The target is an AsnC family transcriptional regulator from Lentibacter, possibly a single domain of it.

Target sequence: MSDCVFVQLRCKPGTTYKVAEALLLKELHSELYSTSGEWDLLLKVYVPKGEDVGKFVNERLLDVVGIERSLTTLTFKAF

Starting nanobody, numbered sequentially rather than by an antibody scheme: DVQLQASGGGSVQAGGSLRLSCVASQNLSISTVMGWYRQVPGSQRERVALIERETIDYAGSVEGRFTISRDNAKNSIYLQMNNLKPEDSAVYYCRARGAKAYWGQGTQVTVSS

A model of the two together, with the target as the first chain:
């Protein structure tokens, strides 16, 4: 498993930038993008070695107002 | 590995200004979170300012006095520090988020009364 995972977030209408501001302080993502389609935000996340991926991500999203759904995509290898 | 080089520290009287610079050895994406932290001996490093593309955060103690900026062409971030106070005295570190925490060497800021 690689060190990098991606998290996609669907935000309540009108909250995407507020969510992005709140995420900056969570020490979750190294990079953040707004995206088109079904999801509003894409996060590049490096999970510290030995940490549970689900716990690491969920703890940092738990209290962010505006997130409706999240999807974490594990990665195996970077080419 | 990304190497970060911080500079611009020095001694100044209260009310003065300094500008810190941090240069990365490699191109970082404009979306990469970078920032400044500071540390007084015996304490943990504290967040001063963070920047991610256009999103910026300041610690309450420096808001209105400090300005973080980024120049992607030079792979650099800056911290303009105005109206400096003795409690701003610390070693200042720049940081980039990535596969691991990339920390610069500290630069000393000393503000005298």
């Amino acid at each position: 498993m690689s060190d990098c995972v991606f998290v996609q977030l669907r935000c309540k209408p009108g909250t995407t930038y507020k969510v992005a501001e709140a995420l900056l302080l969570k020490e979750l993502h190294s990079e953040l993008y707004s995206t088109s389609g079904e999801w509003d935000l894409l996060l590049k996340v490096y999970v510290p070695k030995g940490e549970d991926v689900g716990k690491f991500v969920n703890e940092r999203l738990l209290d962010v107002v505006g997130i409706e759904r999240s999807l974490t995509t594990l990665t195996f290898k970077a080419f | 590995d990304v190497q970060l080089q911080a500079s611009g520290g020095g001694s100044v009287q209260a009310g003065g200004s300094l500008r810190l610079s941090c240069v990365a050895s490699q191109n970082l994406s404009i979306s990469t979170v970078m920032g400044w932290y500071r540390q007084v001996p015996g304490s943990q490093r504290e967040r001063v300012a963070l920047i991610e593309r256009e999103t910026i955060d300041y610690a309450g103690s420096v808001e209105g006095r400090f300005t973080i900026s980024r120049d992607n062409a030079k792979n650099s971030i800056y911290l303009q520090m105005n109206n400096l106070k003795p409690e701003d005295s610390a070693v200042y570190y720049c940081r980039a988020r990535g596969a691991k925490a990339y920390w610069g060497q500290g630069t000393q800021v000393t503000v005298s009364s």

All structures and binding effects here are computed rather than measured, and may be mistaken.

## Design 1

The nanobody receives two replacements, Glu52 to Ile in CDR2 and Ala99 to Ile in CDR3. Glu52 hydrogen bonds to target His29 and the backbone of target Leu32, while Ala99 rests against target Tyr46.

The pair is predicted to diminish binding sharply, and no reliable bound structure emerges. Isoleucine cannot make glutamate's side-chain hydrogen bonds, and it may be too bulky at position 99. The starting nanobody remains the running best.

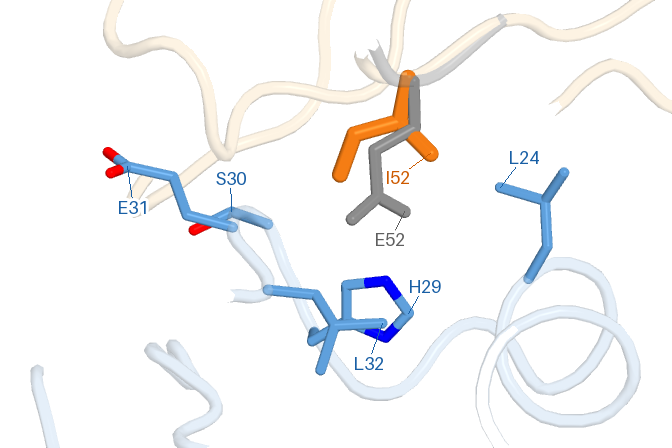
Glu52 to Ile, overlaid on the earlier pose near target His29 and Leu32, with the old side chain gray, the new one orange and target residues blue. In every panel, a dashed line is a polar contact in that particular model; the text goes by what most predictions agree on, which may be fewer bonds.

## Design 2

In CDR3, Arg97 to Lys accompanies Gly98 to Ser. Arg97 forms a salt bridge with target Glu27 and hydrogen bonds to the backbone of target Leu24 and His29. Gly98 only grazes target Ser30 and Tyr46.

This design is predicted to destabilize the complex, leaving its geometry uncertain. Lysine keeps the charge but lacks the broad guanidinium group that lets arginine reach several partners at once. Serine could also disturb the loop. Neither is kept.

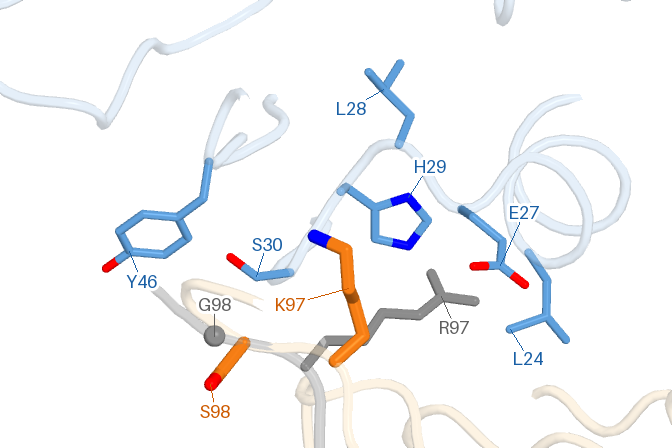
Arg97 to Lys and Gly98 to Ser, with target Leu24, Glu27, His29 and Tyr46.

## Design 3

Here the replacements are Thr32 to Asn in CDR1 and Arg95 to His in CDR3. Thr32 brushes target Ser30 and Glu31, and Arg95 pairs with target Glu27.

Binding is predicted to diminish, and the model finds no dependable placement. Histidine is shorter than arginine and mostly uncharged, so a lost salt bridge is plausible, although Asn32 may contribute. The running best stands.

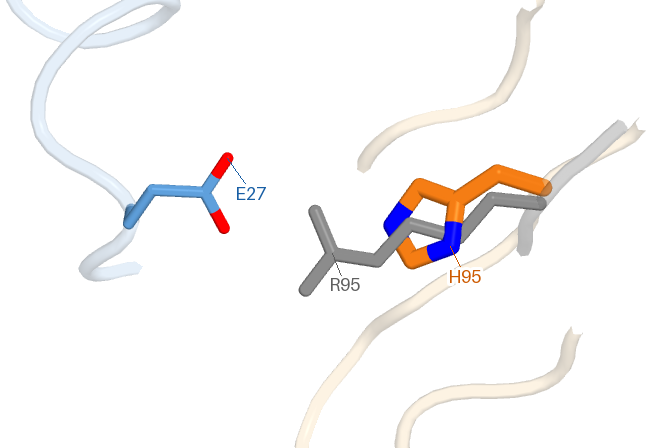
Arg95 to His, overlaid on the earlier pose beside target Glu27.

## Design 4

Ile30 to Arg and Thr32 to Arg add positive charge to CDR1. Ile30 has no lasting contact with the target, and Thr32 lies at the fringe of target Ser30 and Glu31.

Together they are predicted to boost binding. Arg32 lies against target Glu31 and forms a salt bridge with it, while Arg30 finds no regular partner. The new charge pair is the likelier explanation, and both replacements enter the running best.

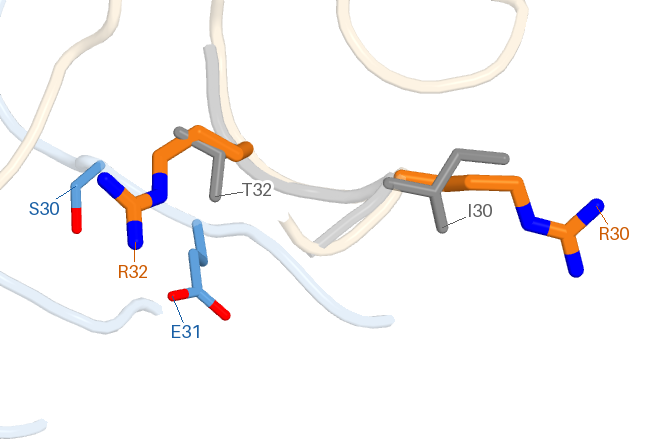
Thr32 to Arg and Ile30 to Arg, with target Ser30 and Glu31.

## Design 5

Ser31 to Tyr is combined with Ala99 to Met. Ser31, in CDR1, hydrogen bonds to the backbone of target Leu32 and touches target Tyr33. Ala99 sits against target Tyr46.

The prediction is a strongly destabilized complex with no trustworthy structure. Both small residues lie close to target strands, so either larger side chain could prevent a close approach. Both are discarded.

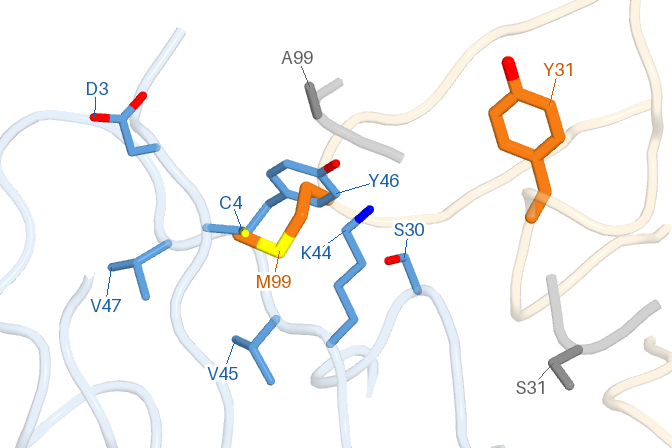
Ser31 to Tyr and Ala99 to Met, overlaid on the earlier pose near target Cys4, Ser30 and Tyr46.

## Design 6

The next replacements are Ser31 to Gly and, in CDR2, Glu54 to Asp. Ser31 engages target Leu32 and Tyr33, whereas Glu54 makes no consistent contact.

They are predicted to diminish binding. Gly31 only skims target Ser30 and Glu31, and Asp54 stays unengaged. Arg32 loses its salt bridge, and Glu52 trades its contacts with target Leu32 for packing on target Leu24. Removing serine may loosen this edge of the interface here. The running best is unchanged.

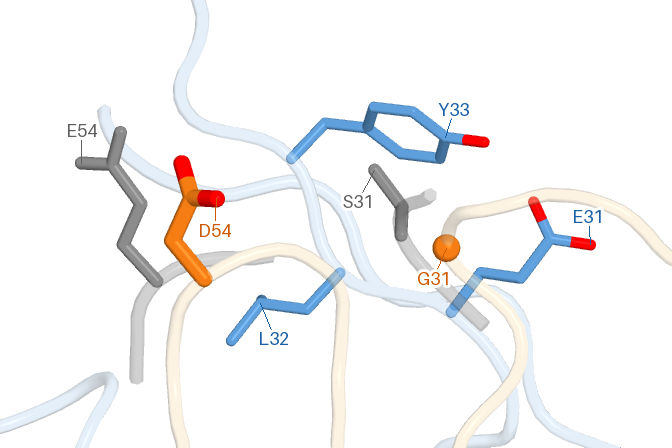
Ser31 to Gly and Glu54 to Asp, with target Glu31, Leu32 and Tyr33.

## Design 7

Ser31 to Gly now comes with Thr55 to Val. Ser31 contacts target Leu32 and Tyr33, and Thr55, in CDR2, leans on Glu21 of a target helix.

Predicted binding is essentially unchanged. Gly31 makes a backbone-to-backbone hydrogen bond with target Leu32, Val55 keeps the contact with target Glu21, and Ser29 gains a hydrogen bond to target Glu31. Glu52, however, loses its bond to the target Leu32 backbone. Gains and losses may cancel, and neither replacement is adopted.

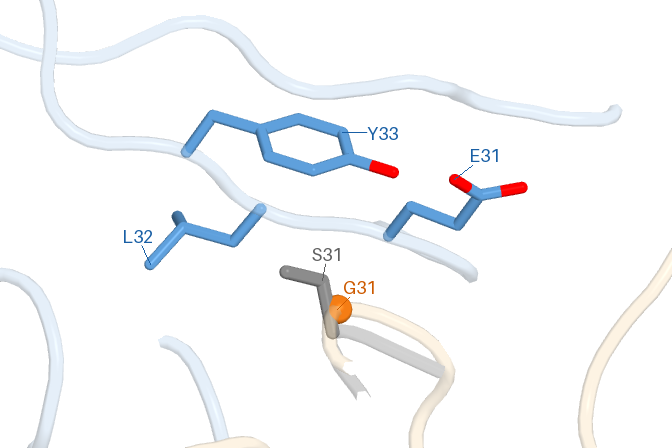
Ser31 to Gly, with target Glu31, Leu32 and Tyr33.

## Design 8

Ser31 to Thr and Arg32 to Tyr alter neighbors in CDR1. The serine bonds to the target Leu32 backbone, and the arginine pairs with target Glu31.

This combination is predicted to destabilize the complex severely. Thr31 still touches target Tyr33 and Tyr32 still touches target Glu31, but the hydrogen bond and salt bridge are gone. Packing alone apparently does not compensate, so the running best stays.

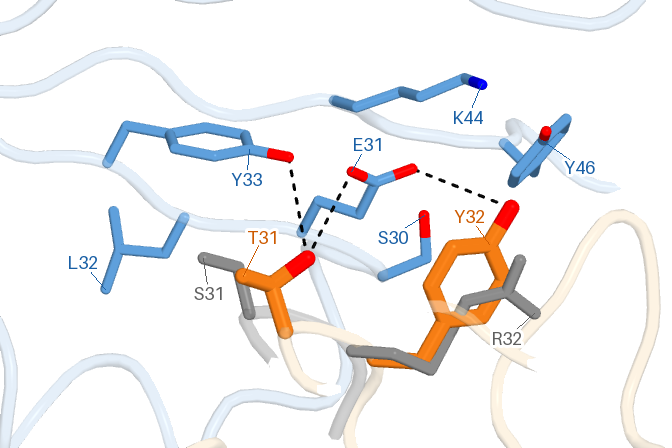
Ser31 to Thr and Arg32 to Tyr, with target Glu31, Leu32 and Tyr33.

## Design 9

Ser29 to Val is paired with Arg32 to Phe. In the running best, Ser29 of CDR1 hydrogen bonds to target Tyr33, and Arg32 offsets the charge of target Glu31.

Diminished binding is predicted. Val29 drifts out of contact, and Phe32 meets target Glu31 without a salt bridge. Thr55 gains contact with target Leu24, but Ser31 loses its hold on target Leu32 and Tyr33, and Val33 its backbone bond to target Ser30. The greasier loop seems to fit this polar strand less well and is dropped.

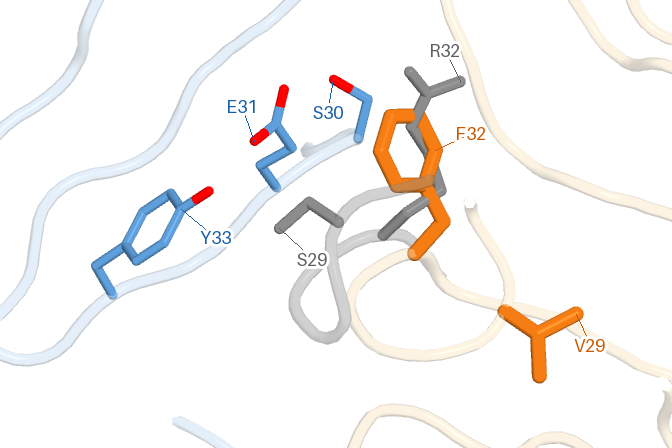
Arg32 to Phe and Ser29 to Val, with target Ser30, Glu31 and Tyr33.

## Design 10

This design carries Val33 to Tyr in CDR1 and Arg97 to His. Val33 packs against target Leu24 and pairs its backbone with target Ser30. Arg97 links target Glu27 and the nearby backbone.

The replacements are predicted to diminish binding greatly, with no credible docked arrangement. Tyrosine may crowd the helix, and histidine probably cannot span arginine's partners. Neither goes forward.

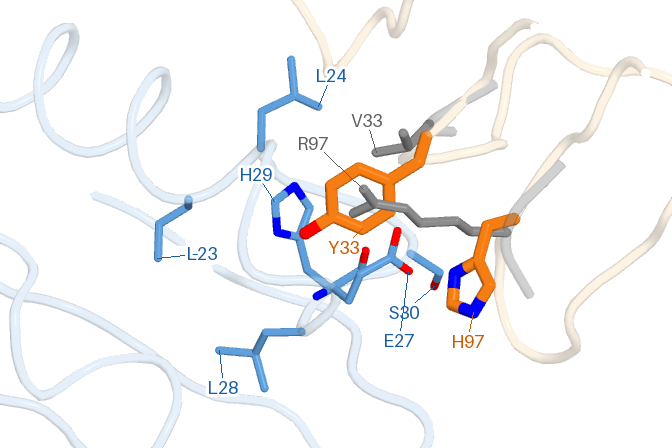
Arg97 to His and Val33 to Tyr, overlaid on the earlier pose near target Leu24, Glu27 and Ser30.

## Design 11

Ser31 to Met and Arg32 to Val change the residues that contact target Leu32 and Tyr33, and target Glu31, respectively.

A large loss of stability is predicted, and the bound position cannot be defined. Methionine may not fit so near the strand, while valine offers no charge to the glutamate. The running best is retained.

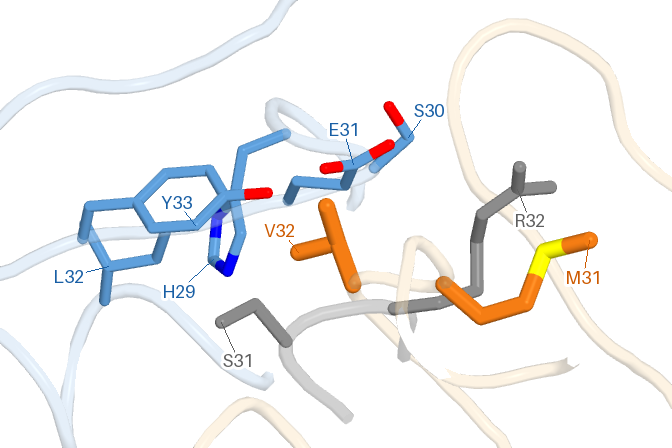
Arg32 to Val and Ser31 to Met, overlaid on the earlier pose near target Glu31, Leu32 and Tyr33.

## Design 12

Arg32 to His is tested with Ala99 to Leu. The old residues contact target Glu31 and Tyr46, respectively.

The pair is predicted to destabilize the complex markedly, again without a reliable structure. Histidine is a poor substitute in a salt bridge. Leucine also follows isoleucine and methionine in suggesting limited room at position 99, though each came with a second replacement. Both are set aside.

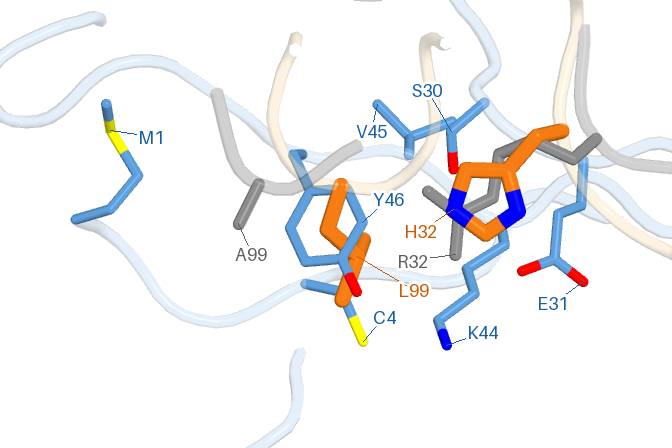
Arg32 to His and Ala99 to Leu, overlaid on the earlier pose near target Glu31 and Tyr46.

## Design 13

Glu54 to Asp and Thr55 to Val now appear together. Glu54 has no regular target partner, and Thr55 touches target Glu21.

This design is predicted to stabilize the complex. Val55 nestles against target Tyr17, Ala20 and Glu21, and Asp54 grazes target Tyr17, although Glu52 loses its bond to the target Leu32 backbone. Exchanging a hydroxyl for a methyl probably suits this partly nonpolar helix face. Neither replacement brought a gain alongside Gly31, so context seems to matter. Both join the running best.

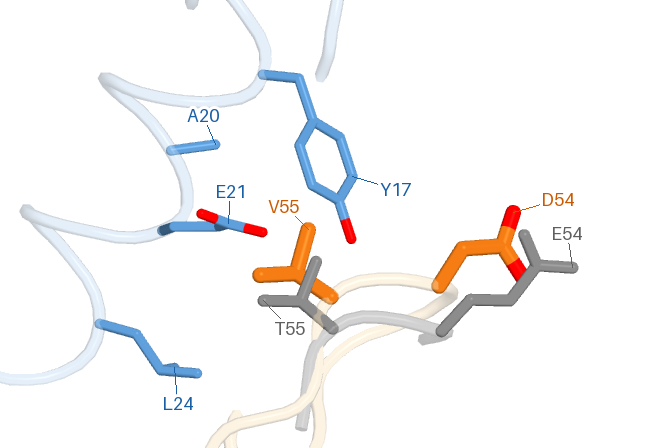
Thr55 to Val and Glu54 to Asp, with target Tyr17, Ala20, Glu21 and Leu24.

## Design 14

The replacements are Arg32 to Thr and Ala99 to Ser. In the new running best, Arg32 only brushes target Ser30 and Glu31. Ala99 touches target Tyr46, and its backbone hydrogen bonds to target Ser2.

Binding is predicted to diminish, and neither is kept. Thr32 and Ser99 make the same contacts as their predecessors, so the contacts do not explain the result.

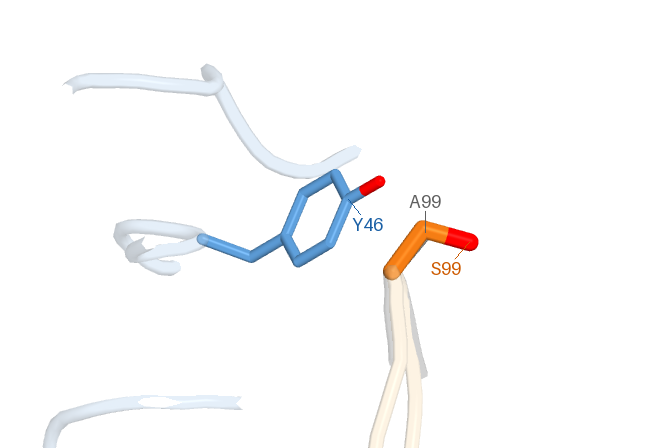
Ala99 to Ser, beside target Tyr46.

## Design 15

Ser31 to Leu comes with Leu50 to Ile in CDR2. Ser31 now bonds to the target Leu32 backbone through both its own backbone and its side chain, while Leu50 packs against target Leu24.

The complex is predicted to be heavily destabilized, and its arrangement is unresolved. Bulk at position 31 is again a suspect, but isoleucine's different branching could also spoil the fit. The running best holds.

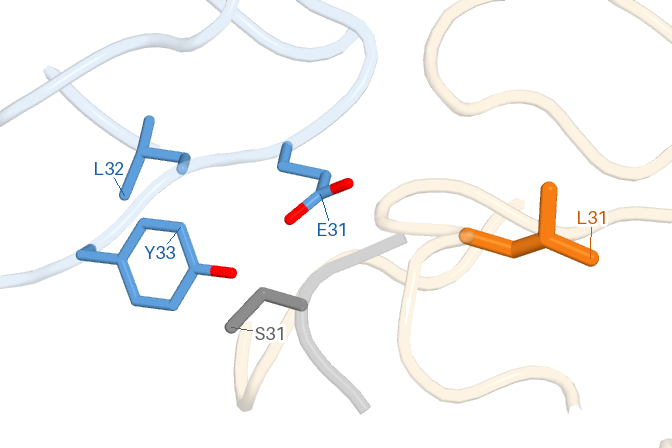
Ser31 to Leu, overlaid on the earlier pose near target Glu31, Leu32 and Tyr33.

## Design 16

Glu52 to Gln and Val55 to Thr both lie in CDR2. Glu52 now simply packs against target Leu32, and Val55 covers target Tyr17, Ala20 and Glu21.

These are predicted to diminish binding steeply, with no dependable complex. Threonine returns a hydroxyl to the helix contact, but earlier designs tolerated it, so glutamine may share responsibility. The cause remains unclear, and both are rejected.

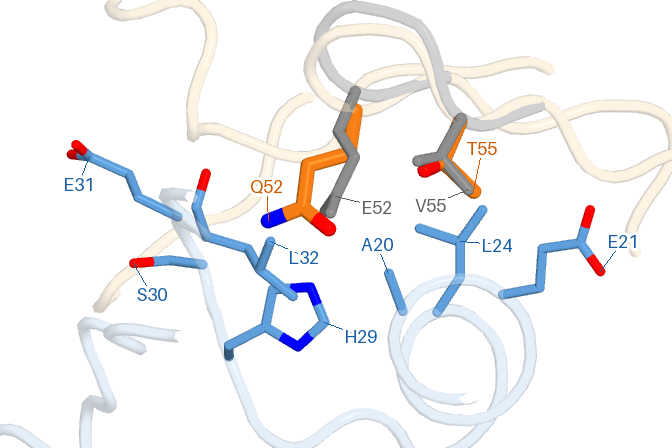
Glu52 to Gln and Val55 to Thr, overlaid on the earlier pose near target Ala20, Glu21, His29 and Leu32.

## Design 17

Arg30 to Ile restores the starting residue, and Glu52 to Asn shortens and neutralizes a side chain. Arg30 has no persistent contact, while Glu52 touches target Leu32.

A boost in binding is predicted. Asn52 hydrogen bonds to target His29, and Ile30 remains unengaged. Given the result with glutamine, asparagine's shorter reach may matter more than loss of charge, though its effect is not isolated. The running best takes both replacements.

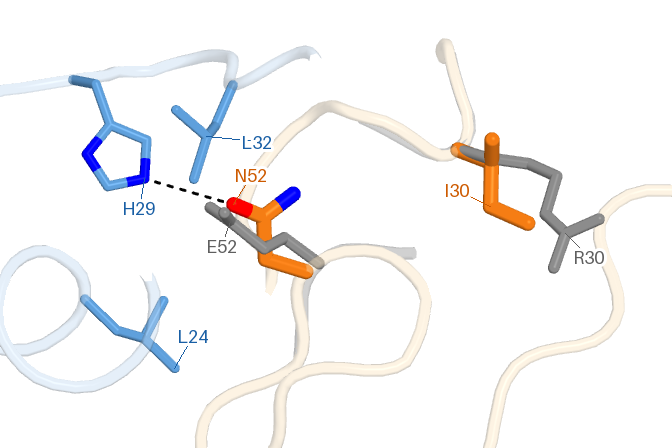
Glu52 to Asn and Arg30 to Ile, with target Leu24, His29 and Leu32.

## Design 18

Arg95 to Tyr and Gly98 to Phe place aromatic rings in CDR3. Arg95 forms a salt bridge with target Glu27, and Gly98 lightly touches target Ser30 and Tyr46.

They are predicted to destabilize the complex drastically, and no convincing structure results. Tyrosine cannot supply the charge, and phenylalanine may clash or distort a loop shaped around glycine. Neither is retained.

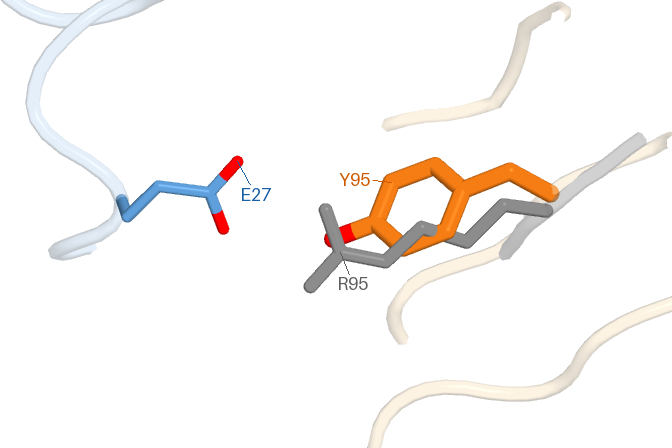
Arg95 to Tyr, overlaid on the earlier pose beside target Glu27.

## Design 19

Ser31 to Gly is combined with Arg53 to Ser in CDR2. Ser31 pairs its backbone with target Leu32 and touches target Tyr33, while Arg53 just reaches target Leu32.

The pair is predicted to boost binding. Gly31 preserves the backbone bond, Ser53 makes no lasting contact, and Ser29 gains hydrogen bonds to target Glu31 and Tyr33. CDR1 may settle closer to the strand, but glycine's mixed history suggests that this depends on its surroundings. Both replacements are carried forward.

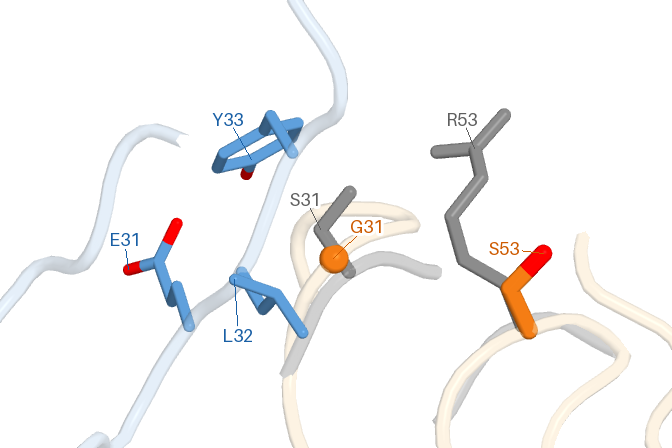
Ser31 to Gly and Arg53 to Ser, with target Glu31, Leu32 and Tyr33.

## What the target wants from a binder

Design 19 is the best overall and is predicted to bind far better than the starting nanobody, with a confidently modelled interface. It retains Ser31 to Gly, Thr32 to Arg, Glu52 to Asn, Arg53 to Ser, Glu54 to Asp and Thr55 to Val.

Final sequence: DVQLQASGGGSVQAGGSLRLSCVASQNLSIGRVMGWYRQVPGSQRERVALINSDVIDYAGSVEGRFTISRDNAKNSIYLQMNNLKPEDSAVYYCRARGAKAYWGQGTQVTVSS

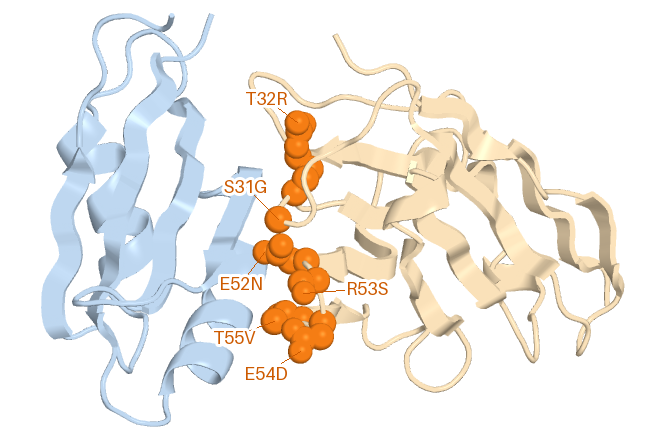
The final complex, with the target pale blue, the nanobody pale orange and side chains that differ from the start as orange spheres.

Along the target strand from Ser30 to Tyr33, the predictions favor backbone pairing through nanobody positions 31 and 33, with glycine or serine at 31 and a hydrogen-bonding serine at 29. Arginine is preferred at 32, beside target Glu31, although its salt bridge does not persist in the final model.

At the target loop, they favor Arg95 and Arg97 around target Glu27, and a short polar residue, Asn52, facing target His29. The helix suits compact nonpolar groups: Val33 and Leu50 against target Leu24, and Val55 against target Ala20 and Glu21. Framework Arg47 and CDR2 Asp57 contact target Leu25 but were never varied.

The predictions argue against bulky side chains at nanobody positions 31, 33, 98 and 99, and against replacing either CDR3 arginine. Because every design changed two residues, these preferences are inferences from paired replacements.